# Swaps in a minibinder against a DUF4853 protein

The target is a DUF4853 domain-containing protein from Micrococcales.

Target sequence: MLLSGCAPAAPDSTRNLTWEDAKSDAQAMERELAALIPPDVVVSIRQKPTGTLFSCDGVGYRWLGSTTVTVISGTTIESIVRDIEAQYQHSRFTTSTRMTLAGFFELDLRSPATTESYLIGENVEGSIWIDSSSACFTLPEGVYPGGDF

Starting binder: MLTKEEYLEALEELKEELKEKNSDEIFNRFQGGQITLEEFMEFIKKKLKPDEEEYENIEKFLKEDLELNQ

In silico complex, binder last:
Amino acid sequence: MLLSGCAPAAPDSTRNLTWEDAKSDAQAMERELAALIPPDVVVSIRQKPTGTLFSCDGVGYRWLGSTTVTVISGTTIESIVRDIEAQYQHSRFTTSTRMTLAGFFELDLRSPATTESYLIGENVEGSIWIDSSSACFTLPEGVYPGGDF
Amino acid sequence: MLTKEEYLEALEELKEELKEKNSDEIFNRFQGGQITLEEFMEFIKKKLKPDEEEYENIEKFLKEDLELNQ
Repeated sequence: MLLSGCAPAAPDSTRNLTWEDAKSDAQAMERELAALIPPDVVVSIRQKPTGTLFSCDGVGYRWLGSTTVTVISGTTIESIVRDIEAQYQHSRFTTSTRMTLAGFFELDLRSPATTESYLIGENVEGSIWIDSSSACFTLPEGVYPGGDF
Repeated sequence: MLTKEEYLEALEELKEELKEKNSDEIFNRFQGGQITLEEFMEFIKKKLKPDEEEYENIEKFLKEDLELNQ
């Protein structure tokens, strides 16, 4: 029986991050953010099961994922996104906002420590997209970085 | 030089092509600063497989987009 040694405690474990852990962490943040949307307006939540790898600093990679929350007609999505912004004002994330060319309000939660980024906003009418970019990790030798992860 | 209307139509066309490849969120990430123009163009090359002229036109178009929104 392995009763000891199973408790992770390293605050800097992200430097030895696997792609599986980076994906798991990013997907957990996508779910955390989706859960801040008032449940009485939520029609559905769809988290993509796979994502795409992009390079980090030339030698590492980051995992990019997405969760879509469909809301009922007439929902004021900008108010929801502003409420989420307010909840992260003294968090590990720096917040910034912009208006997209389509006129949608978009929030970026960016971690200066890990370079994680989460974009939250309306992409099409009636949908809130939560687009994640993970902390950087190294990929094992021989693993092709293209395709689905 | 494109008019604003021509620019917006070209953006919608690009977004529709990406949507057909289940990749429309990548454009949002580019506009939102999660990926660079170089990274976005590399993704476009792989996913949409444009010929050389189409690739250069898309890149030029997106550089103008960055200037308009800066």

All structures and binding effects described here are computed, not measured.

## Mutant 1

Q: What happens with glutamine in place of the binder's Glu25 and isoleucine in place of Asp65?

A: The pair is predicted to stabilize the complex and is kept in the parent sequence, on which later swaps build. In helix 2, Glu25 forms a salt bridge with target Lys48 and rests against Trp129. Gln25 hydrogen-bonds to Lys48 instead and reaches target Leu64 and Asp131. In helix 4, Ile65 meets target Leu101, a hydrophobic partner that aspartate only grazes. The binder also shifts, and neither swap can be credited alone.

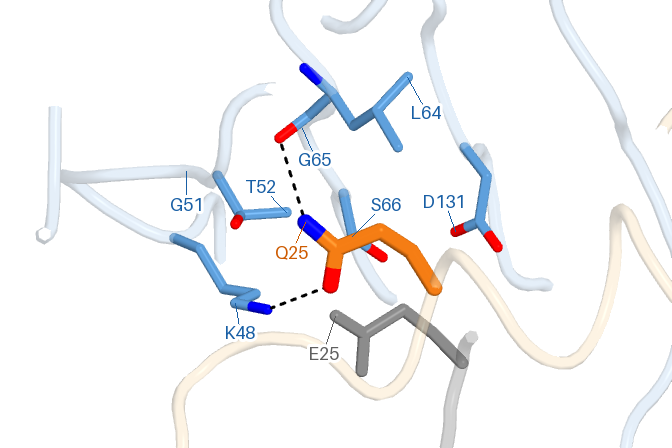
Glutamine (orange) in place of Glu25 (gray), with target residues including Lys48, Leu64 and Asp131 in blue. In every panel, a dashed line is a polar contact in that particular model; only those that persist from model to model count as bonds in the text.

## Mutant 2

Q: How does the binder fare with leucine in place of Gln25, valine in place of Ile65 and leucine in place of Asn69?

A: The calculation disfavors this mutant. Leu25 still lies against target Leu64 and Asp131 but cannot make glutamine's hydrogen bonds. The shorter Val65 nearly loses target Leu101, while Leu69 retains that contact. Either loss could contribute.

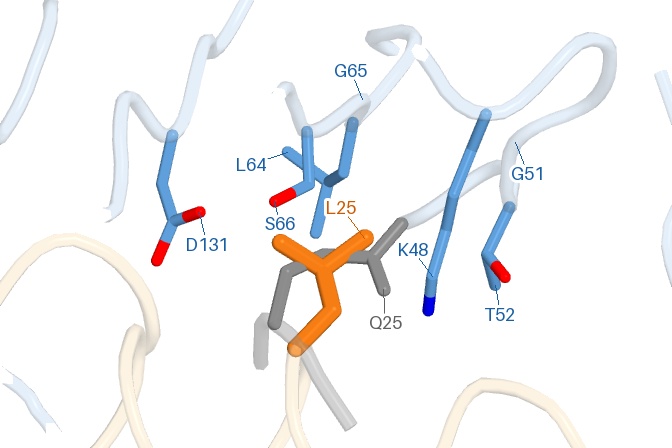
Leucine in place of Gln25, near target Lys48, Leu64 and Asp131.

## Mutant 3

Q: What about isoleucine in place of Leu8, alanine in place of Gln31 and leucine in place of Phe43?

A: The predicted loss is large. In the parent sequence, Leu8 touches target Leu101, the Gln31 backbone bonds to target Arg98, and Phe43 sits against target Thr52 and Phe54. The mutant cannot be placed reliably on the target, so there are no new contacts to explain the result.

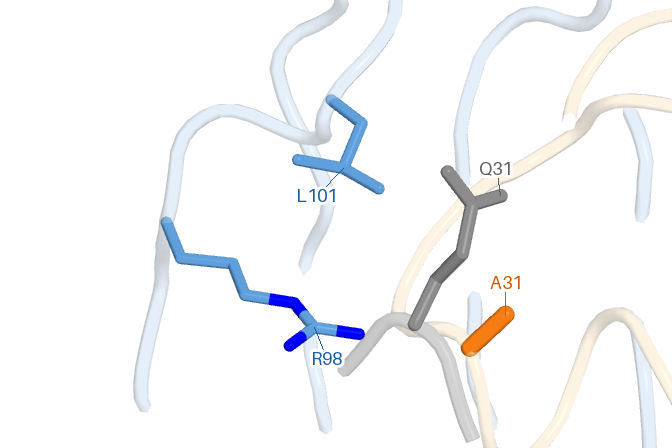
Alanine in place of Gln31, with target Arg98 and Leu101.

## Mutant 4

Q: What follows from tyrosine in place of Gln25, alanine in place of Gly32 and aspartate in place of Glu39?

A: A predicted gain makes this the parent sequence. Tyr25 trades glutamine's hydrogen bonds for new ones to target Thr52 and spreads across Lys48, Leu64, Gly65 and Ser66. A flat ring plausibly suits this strand surface, where glycine leaves room. Ala32 makes only faint contact, while Asp39 in helix 3 settles against target Phe54, which glutamate merely brushes.

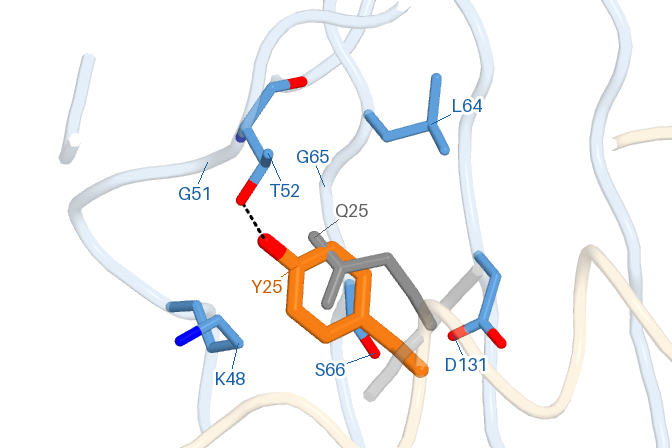
Tyrosine in place of Gln25, near target Lys48, Thr52, Leu64 and Gly65.

## Mutant 5

Q: What is the effect of leucine in place of Ile26, lysine in place of Gln34 and valine in place of Leu68?

A: Together they are predicted to destabilize the complex greatly. The loop residue Gln34 hydrogen-bonds to target Asp108, Arg110 and Ser117. Lysine forms a salt bridge with Asp108 but drops the other two, perhaps because it cannot both donate and accept hydrogen bonds. Leu26 keeps isoleucine's partners and Val68 hardly reaches the target. Binder Tyr25 also loses its bonds to target Thr52.

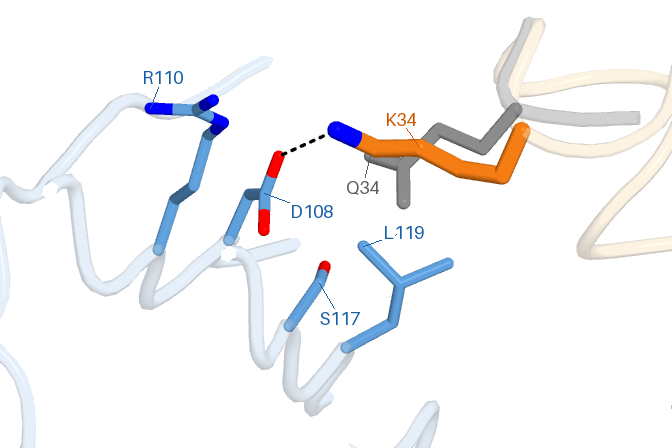
Lysine in place of Gln34, among target Asp108, Arg110, Ser117 and Leu119.

## Mutant 6

Q: What comes of isoleucine in place of Leu8, aspartate in place of Lys15 and phenylalanine in place of Tyr25?

A: This mutant is favored by the calculation and becomes the parent sequence. Phe25 covers the same four target residues as tyrosine without bonding to Thr52, suggesting that the ring matters more than the hydroxyl. In helix 1, Ile8 keeps target Ala102 but leaves Leu101, and Asp15 loses lysine's faint touch on target Asn123. These contacts do not readily explain the gain.

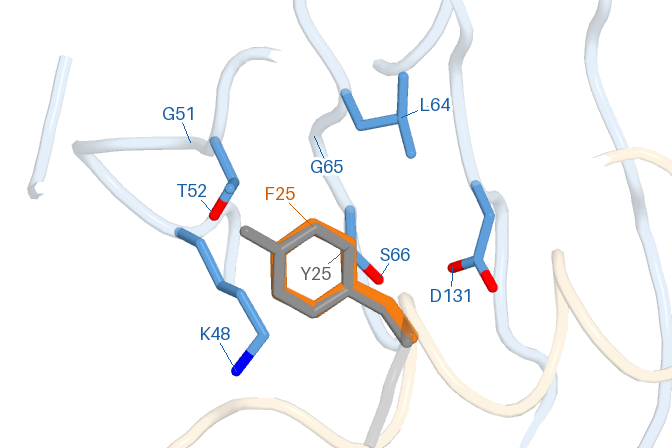
Phenylalanine in place of Tyr25, near target Lys48, Thr52, Leu64 and Ser66.

## Mutant 7

Q: How do tyrosine in place of Phe25 and leucine in place of Ile26 perform?

A: They bring a large predicted loss. Tyr25 regains a bond to target Thr52, and Leu26 adds Thr52 to isoleucine's partners, Phe54 and Leu64. Elsewhere, however, binder Ile8, Lys19 and Gln31 lose their links to target Ala102, Glu125 and Arg98. Leucine's different branching may alter how helix 2 sits.

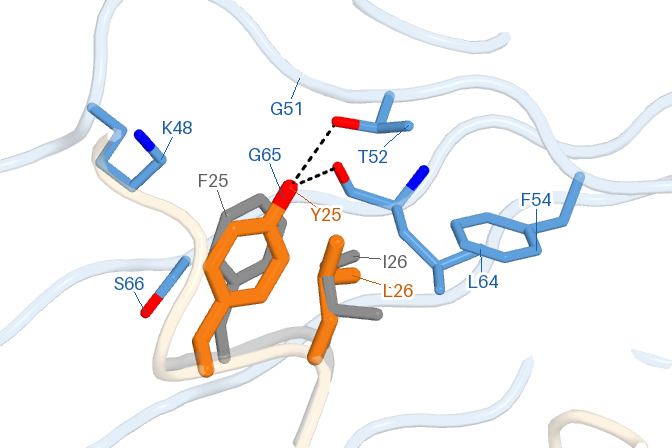
Tyrosine in place of Phe25 and leucine in place of Ile26, near target Thr52, Phe54 and Leu64.

## Mutant 8

Q: And lysine in place of Glu9, leucine in place of Ile26 and lysine in place of Thr36?

A: These are predicted to destabilize the complex. Position 9 stays off the interface, while Lys36 creates a salt bridge with target Asp57. Leu26 again adds target Thr52, and the links to Ala102 and Arg98 again disappear, casting suspicion on leucine without isolating it.

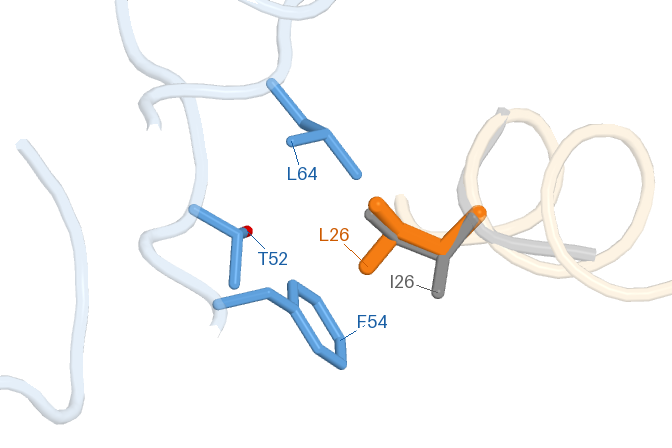
Leucine in place of Ile26, beside target Thr52, Phe54 and Leu64.

## Mutant 9

Q: What results from aspartate in place of Asn22, tyrosine in place of Phe25 and lysine in place of Thr36?

A: The prediction is about level, and the parent sequence stays. Where Asn22 hydrogen-bonds to target Lys48, aspartate forms salt bridges with Arg46 and Lys48. Tyr25 bonds to target Thr52, and Lys36 only skims Asp57. Tyrosine thus seems tolerable, pointing further toward Leu26 in mutant 7.

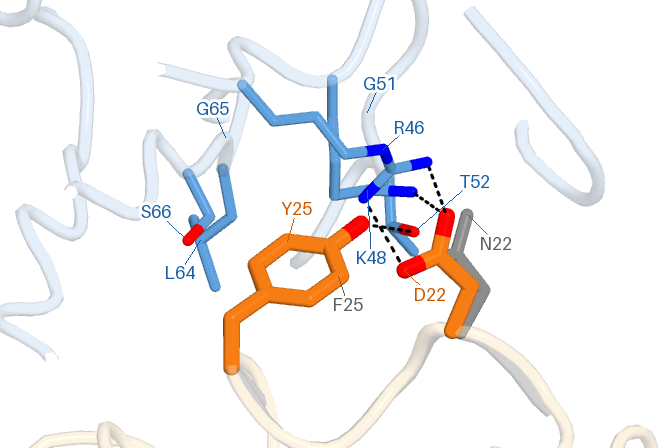
Tyrosine in place of Phe25 and aspartate in place of Asn22, near target Arg46, Lys48 and Thr52.

## Mutant 10

Q: What happens with tyrosine in place of Glu16, serine in place of Arg29 and valine in place of Lys46?

A: The calculation strongly disfavors them. Arg29 extends from helix 2 along target Leu64, Leu119 and Ser133, donating hydrogen bonds to the backbones of Ser117, Asp131 and Ser132. Serine is too short to reproduce this network, the likeliest cause. Tyr16 and Val46 make no lasting contact, and removing Glu16 from beside the like-charged target Glu125 does not compensate.

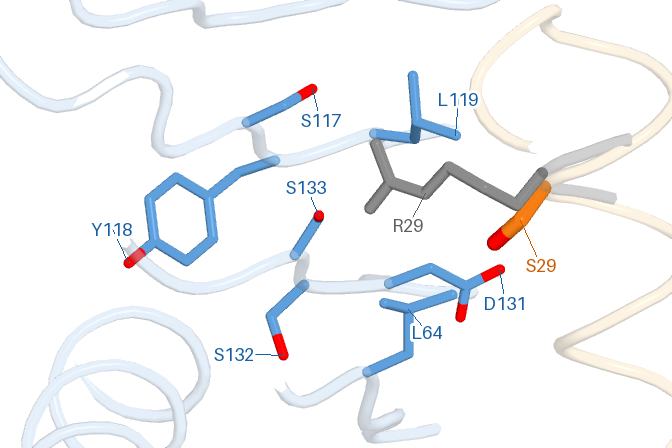
Serine in place of Arg29, near target Ser117, Leu119, Asp131 and Ser132.

## Mutant 11

Q: What about leucine in place of Ile26, glutamine in place of Arg29 and tryptophan in place of Gln34?

A: A large predicted loss follows. Gln29 bonds to the backbone of target Gly65 but lacks arginine's network. Trp34 covers much of that patch while giving up glutamine's bonds to target Asp108 and Ser117. Bulk seems a poor substitute for these hydrogen bonds, though Leu26 may share the blame.

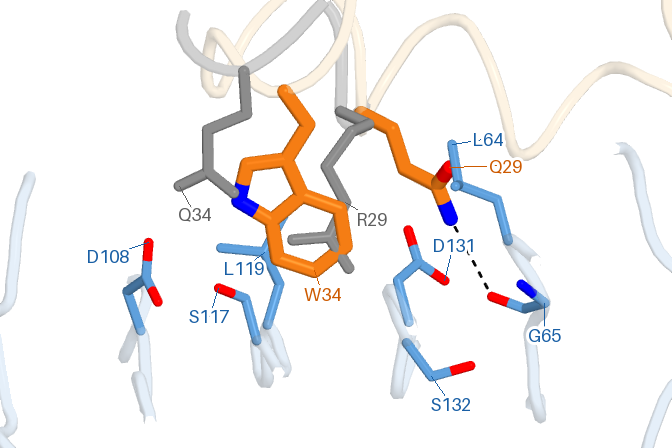
Tryptophan in place of Gln34 and glutamine in place of Arg29, near target Gly65, Asp108, Ser117 and Asp131.

## Mutant 12

Q: What do aspartate in place of Asn22 and serine in place of Asp51 do?

A: Predicted stability is essentially unchanged, and neither is kept. Asp22 turns a hydrogen bond with target Lys48 into a salt bridge, whose benefit may be offset by the cost of shedding water. Loop position 51 has no steady target partner either way.

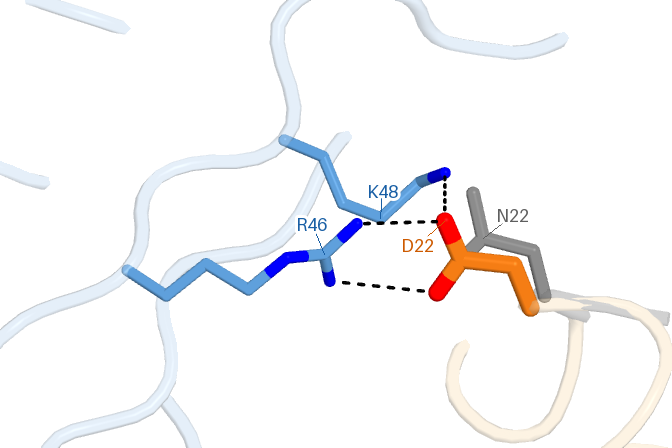
Aspartate in place of Asn22, beside target Arg46 and Lys48.

## Mutant 13

Q: How does the binder respond to tyrosine in place of both Glu12 and Phe25, with arginine in place of Gln31?

A: The complex is predicted to be much less stable. The binder shifts, taking Tyr25 from the ring's usual patch to target Asn123 and pulling Ile26 off target Phe54. Arg31 pairs with target Glu106 but sits near the positive Arg98, formerly a backbone hydrogen-bond partner, so repulsion may contribute. Tyr12 gains packing against target Leu101 and Ala102.

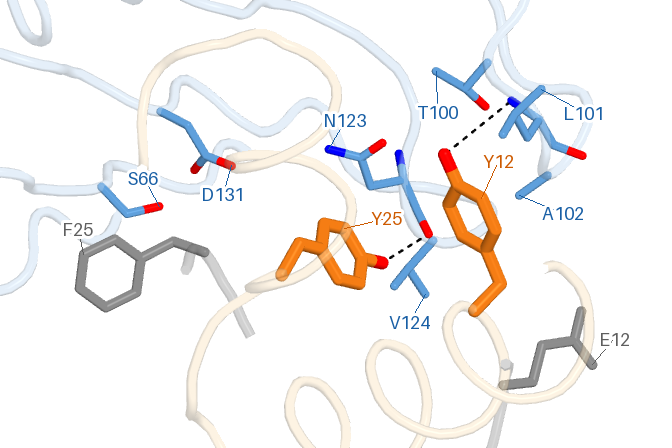
Tyrosine in place of Phe25 and Glu12, with target Leu101, Ala102 and Asn123.

## Mutant 14

Q: What follows from histidine in place of Phe25 and leucine in place of Phe43?

A: The pair is heavily disfavored by the calculation. The binder moves, and the more polar His25 leaves phenylalanine's patch for target Trp129 and Asp131. Leu43 in helix 3 loses target Thr52 and Phe54. Both mutants carrying Leu43 fare very poorly, hinting that the larger ring is needed to reach them.

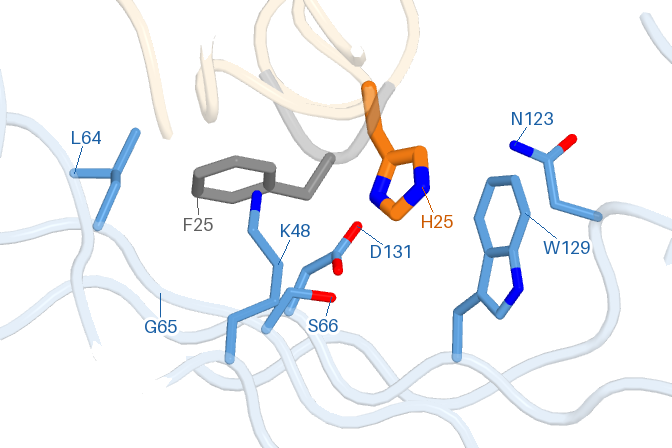
Histidine in place of Phe25, with target Leu64, Trp129 and Asp131.

## Mutant 15

Q: What comes of leucine in place of Ala10, aspartate in place of Asn22 and serine in place of Asp24?

A: The result is a predicted loss. Asp22 now scarcely reaches target Lys48, Ser24 loses aspartate's slight contact with it, and position 10 remains off the interface. Binder Ile8, Lys19 and Ile26 also lose contacts. Since Asp22 appears harmless in earlier mutants, the other swaps may act indirectly.

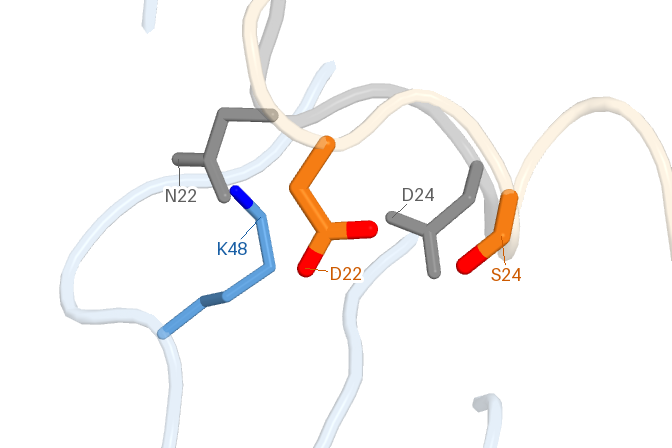
Aspartate in place of Asn22 and serine in place of Asp24, near target Lys48.

## Mutant 16

Q: What is the effect of histidine in place of Ile26, leucine in place of Asn28 and glycine in place of Ala32?

A: They are predicted to destabilize the complex severely. His26 leaves the hydrophobic target pair Phe54 and Leu64. Leu28 keeps target Trp129 but cannot make asparagine's bond to Asp131. The Gly32 backbone gains a bond to target Arg110, but the binder shifts and its Phe25 loses target Lys48 and Leu64.

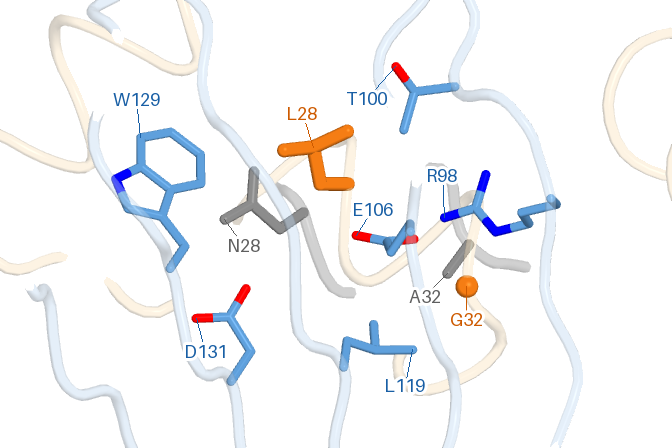
Leucine in place of Asn28 and glycine in place of Ala32, with target Thr100, Trp129 and Asp131.

## What the target wants

Mutant 6 is the best design, far ahead of the start in the calculation. It carries Ile8, Asp15, Phe25, Ala32, Asp39 and Ile65.

Final binder: MLTKEEYIEALEELDEELKEKNSDFIFNRFQAGQITLEDFMEFIKKKLKPDEEEYENIEKFLKEILELNQ

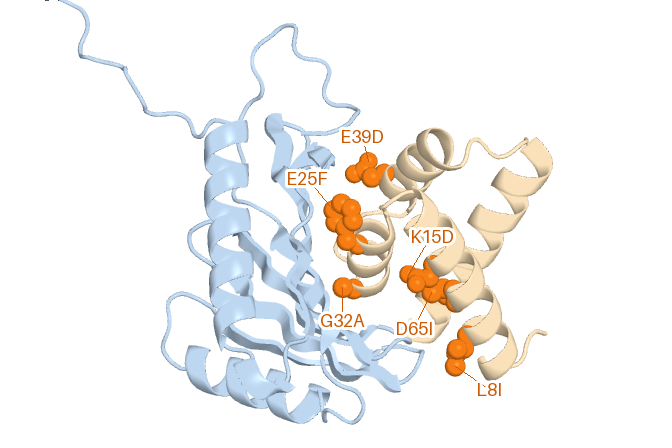
The final complex, with the target pale blue, the binder pale orange and side chains that differ from the start as orange spheres.

Because the swaps come in groups, individual preferences are inferred. The predictions favor a binder whose helix 2 lies across the target's strands, with phenylalanine, or possibly tyrosine, at 25 over target Lys48, Leu64, Gly65 and Ser66. They favor isoleucine at 26 and phenylalanine at 43 around target Phe54. The preferred polar anchors are arginine at 29 to reach the target backbone, glutamine at 34 for target Asp108 and Ser117, and probably asparagine at 28 for Asp131.

The predictions disfavor mutants with leucine at 26 or 43, histidine at 25 or 26, or replacements for Arg29, Gln31 or Gln34. Extra salt bridges from positions 22 and 36 bring no predicted gain in the combinations tried.